# Shaping a minibinder for an archaeal ribosomal protein

The surface this binder covers is mostly loops, bordered by helices, with polar serines and backbone groups beside prolines and a tyrosine. It belongs to a ribosomal protein eL8/eL30/eS12/Gadd45 domain-containing protein from unclassified Candidatus Altiarchaeales.

Target sequence, possibly a single domain: MKKLTKNLDIMLKTGEALMGSNSVMKRLLTGKAKLVLFTENCPDDIKERVVYYSRLAKTPCHEIKASSLELGSMCKTQYPVSVMAIINQGDSEITELFK

Starting binder, 94 residues: SRERRARRRALRELRRFKRFAKDNYPDQVDSDTLMIFDWADDKLLSDDSDFIDAFLDYLRRNPFDGDDDVDREHRRMLRRLKRLLRRLKRLANQ

In silico complex, binder last:
């Protein structure tokens, strides 16, 4: 968790991400994401679609041990985030955390 | 009080905004989107006003996309919701 929070901070400062199921799924239709993360409380219908589109886009997709409120806090959004896509990891090592 | 009335108006308009979105953008109002609307509703019910900037930022970053006529009506509702939330924020900060 501490490593994930640090890498999210670096990625958001030096890279690019999308947050929210609609934004993430739109991007997966183009195949332009490095990594997709979803939370343990991500609704099942969202999880199923995200996994499906990530597979079609050949984008790595992983569940994290965090609630949507915790992920939102890590990303400093104040609102809950259940799904996010890393578009550009920047100076972070975030993709290395999910090998 | 003025704040209490502004809060009730904002809550009513949020619920109208949510209902319109569910009716007119059913494929975009998924469980994730509902979680955000329910979060904002809960904040208004619990006299919290600190969420307003974050919620407005969410709406800006996650617009609904549909027919021109539907989008025009929804933008009008969004402008009203923004006005009510911003008034609530001002009153809560006095």
């Amino acid at each position: 968790m501490k490593k994930l929070t640090k890498n999210l901070d670096i990625m958001l400062k030096t890279g690019e991400a999308l947050m929210g199921s609609n934004s993430v799924m739109k991007r997966l239709l183009t195949g332009k994401a490095k990594l997709v993360l979803f939370t343990e409380n991500c609704p099942d219908d969202i999880k199923e679609r995200v996994v499906y589109y990530s597979r079609l886009a050949k984008t790595p997709c992983h569940e994290i041990k965090a609630s949507s409120l915790e992920l939102g806090s890590m990303c400093k959004t104040q609102y809950p985030v259940s799904v996010m896509a890393i578009i550009n990891q920047g100076d972070s090592e975030i993709t290395e955390l999910f090998k | 009080s003025r704040e209490r009335r502004a809060r009730r108006r904002a809550l009513r308009e949020l619920r109208r905004f949510k209902r319109f979105a569910k009716d007119n953008y059913p494929d975009q109002v998924d469980s994730d989107t509902l979680m955000i609307f329910d979060w904002a509703d809960d904040k208004l019910l619990s006299d919290d006003s600190d969420f307003i900037d974050a919620f407005l930022d969410y709406l800006r970053r996650n617009p609904f996309d549909g027919d021109d006529d539907v989008d025009r009506e929804h933008r009008r509702m969004l402008r009203r919701l923004k006005r009510l939330l911003r008034r609530l924020k001002r009153l809560a900060n006095q």

Every structure and every shift in binding described here is computed, not measured.

At the start, the binder's second helix supplies D32, which hydrogen-bonds to target S21 and S82, and M35, I36 and W39, which gather around target P80. From its third helix, A54 and Y58 rest on target Q78 and Y79. Each candidate changes the running best, initially this starting binder.

## Candidate 1

Q: What do D32M and N62M do together?

A: They are predicted to diminish binding sharply. Methionine cannot reproduce the hydrogen bonds from binder D32 to target S21 and S82, or from binder loop residue N62 to target S23. No reliable pose emerges, and either loss could be responsible.

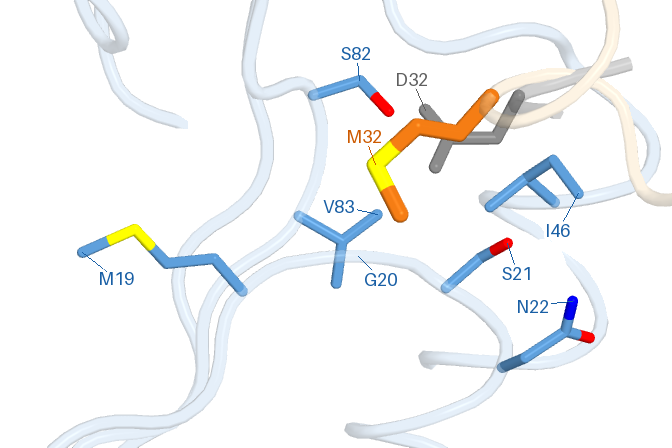
D32M overlaid on the earlier pose near target S21 and S82, with the old side chain gray, the new orange and target residues blue. Each close-up shows one of several predicted models, with close polar atoms joined by dashes; some don't hold up in repeat predictions, and the text doesn't count them.

## Candidate 2

Q: How do Q28L and A54V fare?

A: The modelled interface deteriorates, and the binder's placement becomes uncertain. Previously, binder loop residue Q28 made a backbone hydrogen bond with target N22, and binder A54 lay against target Q78. Branched valine might crowd that spot, but its effect is not isolated.

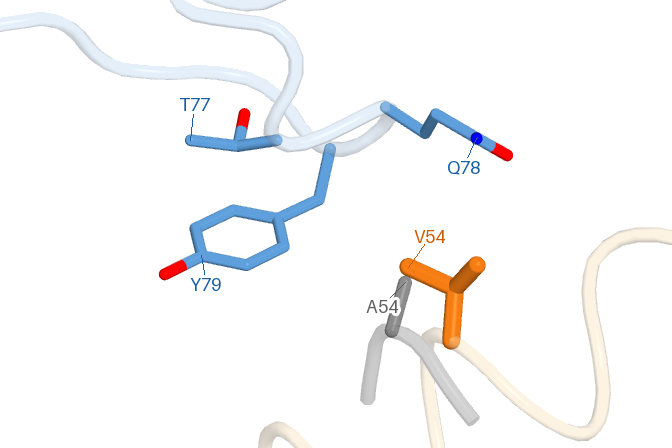
A54V beside target T77, Q78 and Y79.

## Candidate 3

Q: What follows from D32N with R61Y?

A: This pair is expected to reduce affinity greatly, with no dependable pose. Binder R61, in helix 3, only grazed target S23 and Y79. Suspicion therefore falls on binder D32, whose charge may matter, since asparagine has nearly the same shape.

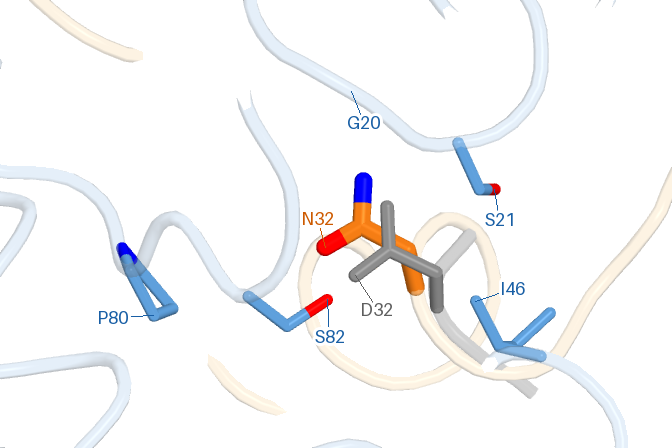
D32N overlaid on the earlier pose, near target S21, I46 and S82.

## Candidate 4

Q: What about the loop changes D50Q and N62H?

A: The modelled interface improves greatly, making this the running best. Binder position 62 trades a hydrogen bond to target S23 for one to the backbone of target M19, while binder position 50 loses faint contact with target Q78. Histidine's reach may help, though neither change is tested alone. Elsewhere, binder M35 and I36 stop packing against target P80 and Y79, respectively.

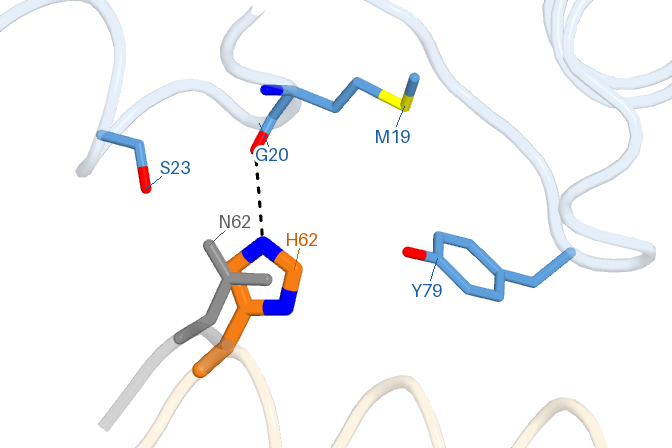
N62H among target M19, G20, S23 and Y79.

## Candidate 5

Q: What does I36V do in helix 2?

A: It is predicted to boost binding and is carried forward. Isoleucine pressed against target P80, whereas the smaller valine only brushes Y79 and P80. Binder M35 regains target P80, suggesting that less bulk lets the helix settle, although binder D32 loses a hydrogen bond to target S21.

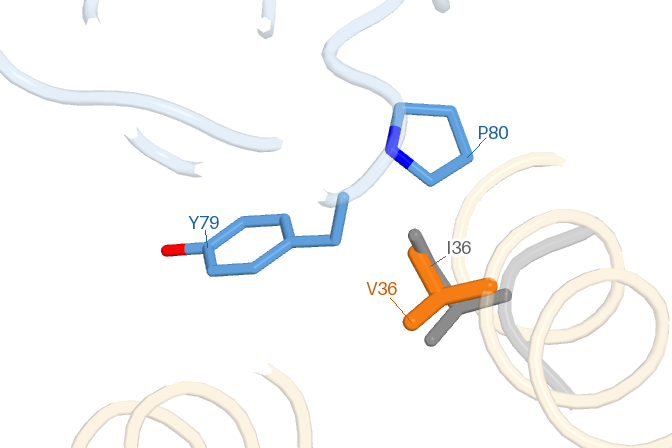
I36V beside target Y79 and P80.

## Candidate 6

Q: How does helix 2 take S31N and M35I?

A: Predicted binding is essentially unchanged, so the running best stays. Asparagine, like serine, touches target P43 and hydrogen-bonds to target D45. Isoleucine keeps methionine's nonpolar contacts with target P43 and P80.

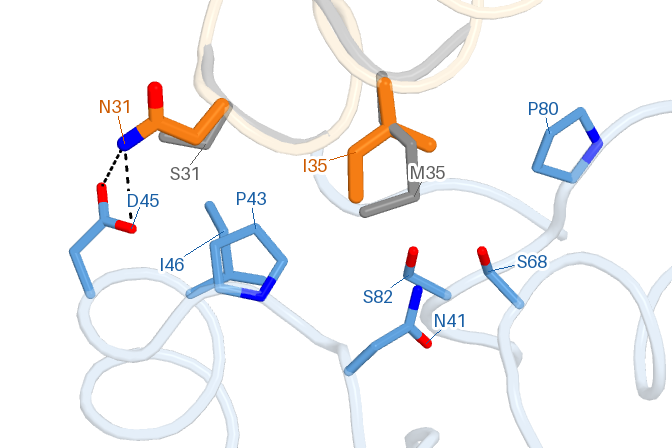
S31N and M35I near target P43, D45 and P80.

## Candidate 7

Q: What happens with A54M and Y58E in helix 3?

A: The modelled interface deteriorates badly, leaving no trustworthy pose. Methionine may be too long for alanine's place against target Q78, and glutamate removes the ring that met target Y79. Either could explain the result.

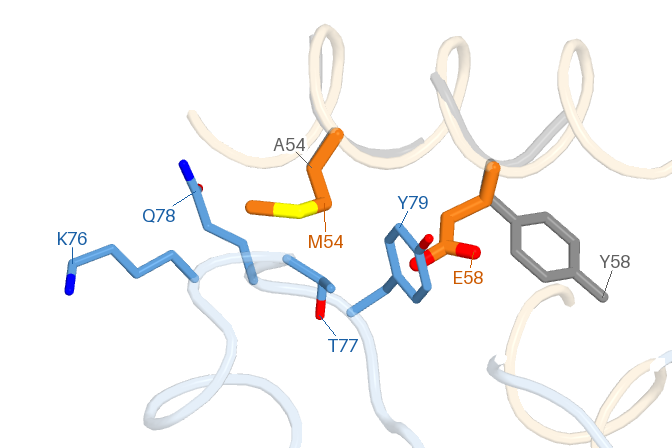
A54M and Y58E overlaid on the earlier pose, by target Q78 and Y79.

## Candidate 8

Q: Where do D32F and H62N lead?

A: Together they are expected to reduce affinity severely. Phenylalanine cannot form aspartate's hydrogen bonds to target S21 and S82, and the histidine that reached target M19 is gone. The new contacts cannot be assigned reliably.

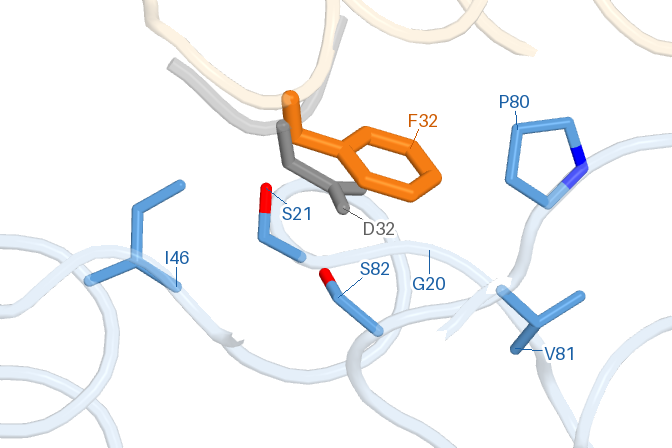
D32F near target S21, I46 and S82.

## Candidate 9

Q: What is the effect of D32A with A54Q?

A: Binding is predicted to diminish steeply, and the pose is uncertain. Alanine has no polar group to offer target S21 and S82, while glutamine adds length beside target Q78. Their effects cannot be separated.

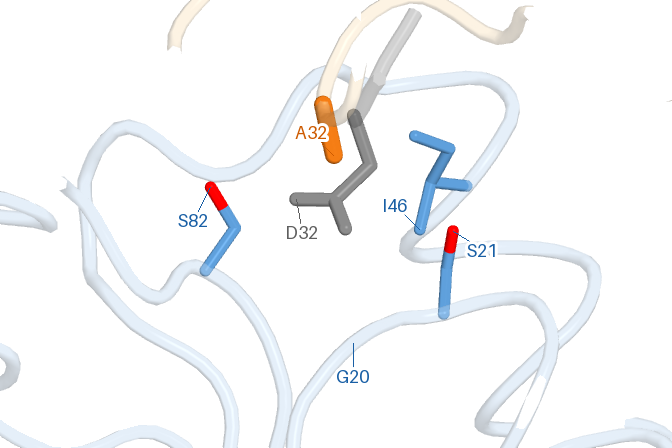
D32A near target G20, S21, I46 and S82.

## Candidate 10

Q: How do A54S and Y58H compare with the running best?

A: The modelled interface deteriorates markedly. Serine adds a hydrogen bond to the backbone of target T77 and histidine still meets target Y79, but binder H62 loses its bond to target M19. These modest shifts do not readily explain so large a drop.

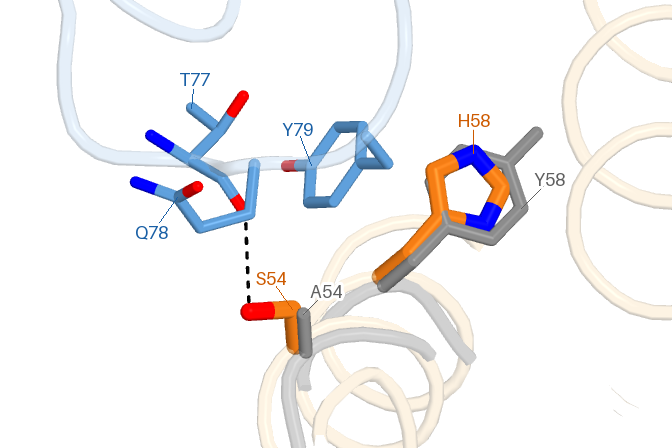
A54S and Y58H beside target T77, Q78 and Y79.

## Candidate 11

Q: What does the charge reversal R2E do?

A: Expected affinity holds steady, and the change is not kept. Neither side chain at this helix 1 position makes lasting contact with the target.

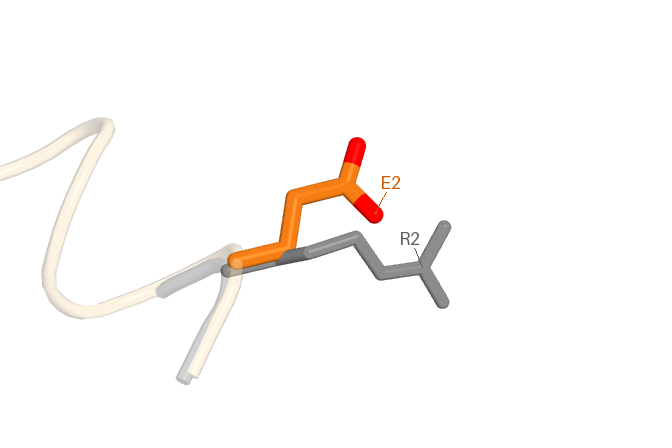
R2E, with no target residue near enough to draw.

## Candidate 12

Q: What comes of V36I and H62N, which restore starting residues?

A: They are predicted to diminish binding strongly. Asparagine returns to target S23 in place of the M19 backbone, and isoleucine leans on target Y79 and P80. Meanwhile, binder D32 and M35 lose their packing against target I46 and P43, respectively, perhaps because helix 2 sits differently.

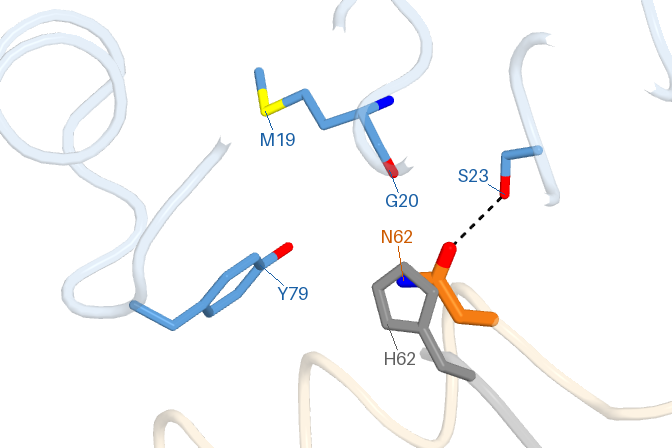
H62N near target M19 and S23.

## Candidate 13

Q: How does Y58R fare alone?

A: The modelled interface is about as good as before, and the running best stands. Arginine still lies against target Y79, plausibly because its flat, charged tip suits an aromatic ring. Binder H62 loses its bond to target M19 without an evident net cost.

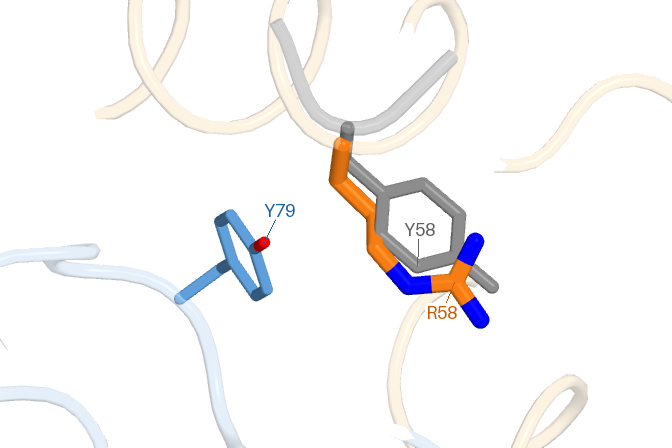
Y58R beside target Y79.

## Candidate 14

Q: What do S31F and V36I bring?

A: They are expected to reduce affinity substantially. Phenylalanine gives up serine's hydrogen bond to target D45 and spreads over P43, I46 and S82, while isoleucine meets target Y79 and P80. The added bulk may displace the binder's nearby loop: its Q28 loses target N22, and its D30 loses target S21 and I46.

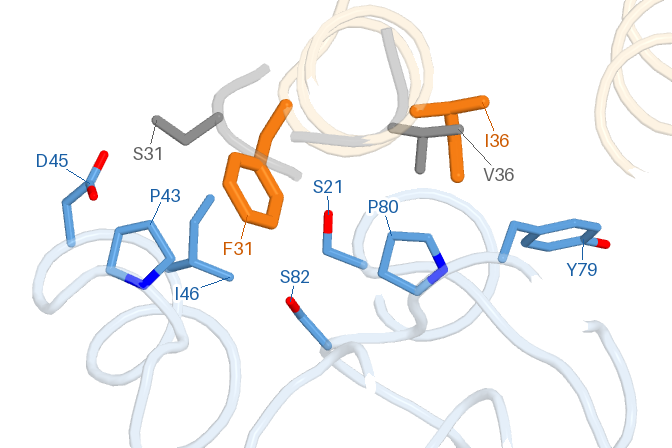
S31F and V36I with target P43, I46, Y79 and P80.

## Candidate 15

Q: What about Q50N?

A: Predicted binding stays level, so glutamine remains. Both amides only skim target Q78 from this binder loop, which probably makes their length unimportant.

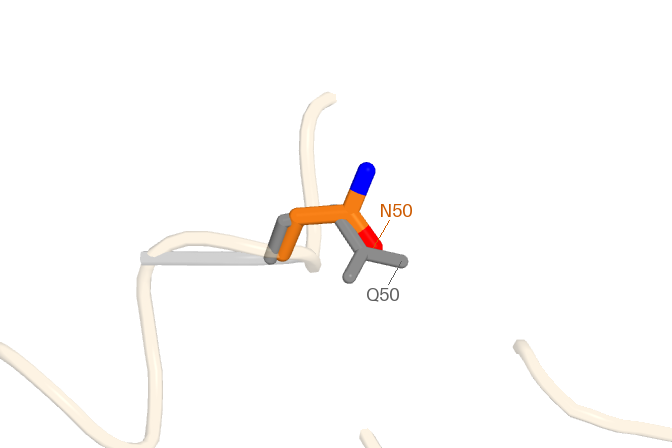
Q50N, with no target residue within drawing range.

## Candidate 16

Q: What does D32F do by itself?

A: It is predicted to diminish binding drastically, and no convincing pose is found. Aspartate hydrogen-bonded to target S82 and the backbone of target S21. A bulky, nonpolar ring would presumably leave those groups without a partner.

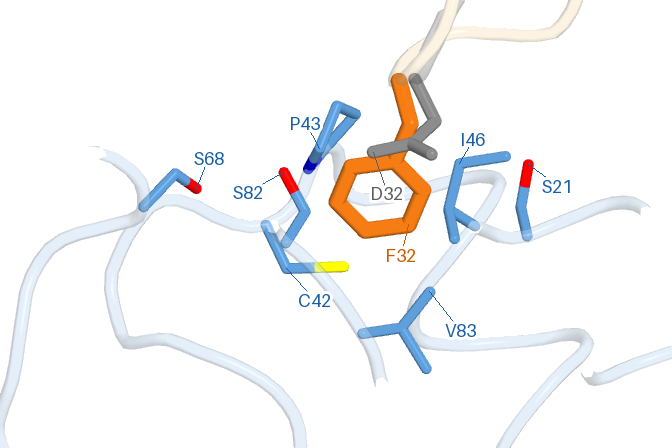
D32F overlaid on the earlier pose, near target S21, I46 and S82.

## Candidate 17

Q: And the polar replacement D32Q?

A: The modelled interface deteriorates severely, with the binder's position unresolved. Glutamine can form hydrogen bonds but is longer and uncharged, so polarity alone appears insufficient for target S21 and S82.

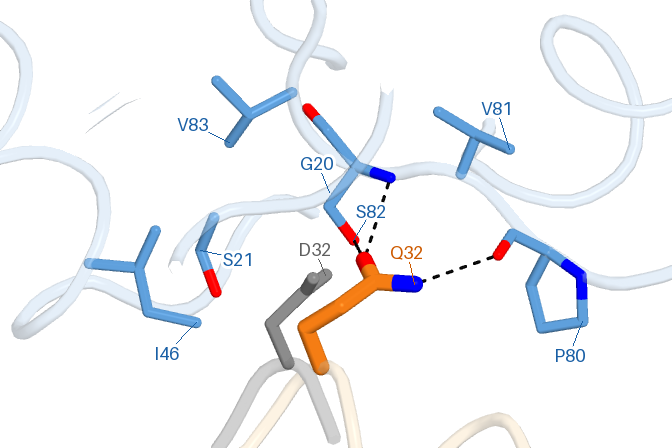
D32Q near target G20, S21 and S82.

## Candidate 18

Q: What results from S31G and A54N?

A: The pair is expected to enhance affinity and joins the running best. Asparagine keeps alanine's contact with target Q78, adds packing against T77 and hydrogen-bonds to the T77 backbone. Glycine gives up the bond to target D45 and scarcely reaches P43 and I46. Binder V36 now meets target Y79, and binder D32 swaps target S82 for a further bond to S21. Either change could drive the gain.

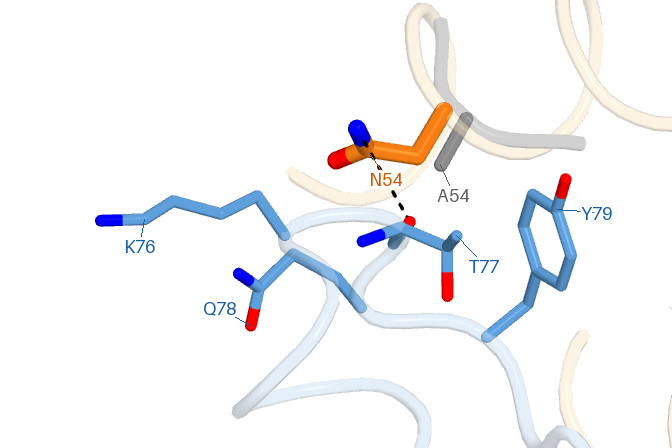
A54N beside target K76, T77, Q78 and Y79.

## Candidate 19

Q: How do D27E and Y58R play out?

A: They are predicted to diminish binding heavily. Binder loop position 27 loses its slight contact with target N22, arginine keeps target Y79, and binder D30 loses its salt bridge to target R49. Y58R was neutral earlier, which points toward D27E, but the running best has since changed.

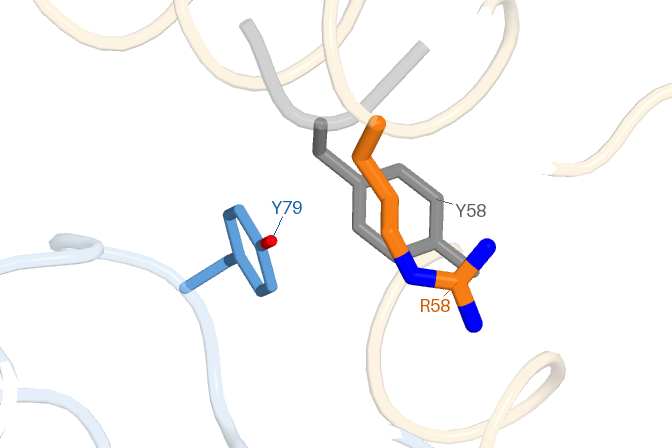
Y58R next to target Y79.

## What this target wants

The best design overall is candidate 18, carrying S31G, I36V, D50Q, A54N and N62H. Its interface is confidently modelled, and its predicted binding is far better than at the start.

Final sequence: SRERRARRRALRELRRFKRFAKDNYPDQVDGDTLMVFDWADDKLLSDDSQFIDNFLDYLRRHPFDGDDDVDREHRRMLRRLKRLLRRLKRLANQ

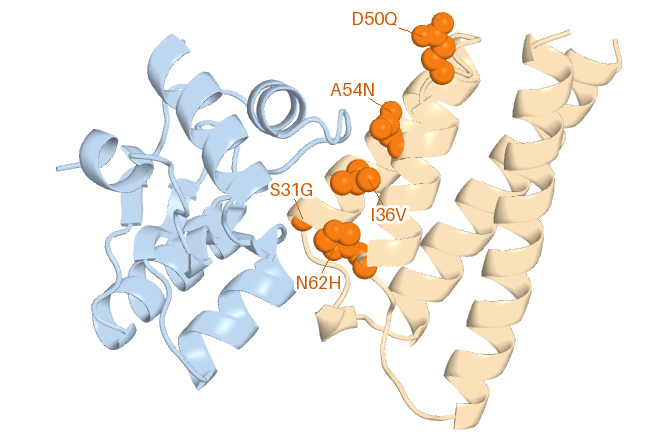
The final complex, with the target pale blue, the binder pale orange and side chains that differ from the start as orange spheres.

Above all, the predictions favor aspartate at binder position 32, against target S21 and I46. Every candidate replacing it fares far worse. Nearby, binder Q28 makes a backbone hydrogen bond with target N22, and the acidic binder D30 engages target S21 and R49.

Along target Q78, Y79 and P80, they favor nonpolar and aromatic packing from binder M35, V36, W39 and Y58, though W39 is never varied. Valine is preferred to isoleucine at 36. Glycine at 31 with asparagine at 54 helps as a pair, as does glutamine at 50 with histidine at 62, although the histidine's bond to target M19 is not among the final steady contacts.

The predictions argue against disturbing the binder loop around D30 and, more tentatively, against a large ring at 31, bulkier nonpolar residues at 54, or glutamate or histidine at 58. Added packing alone is no guarantee of better predicted binding.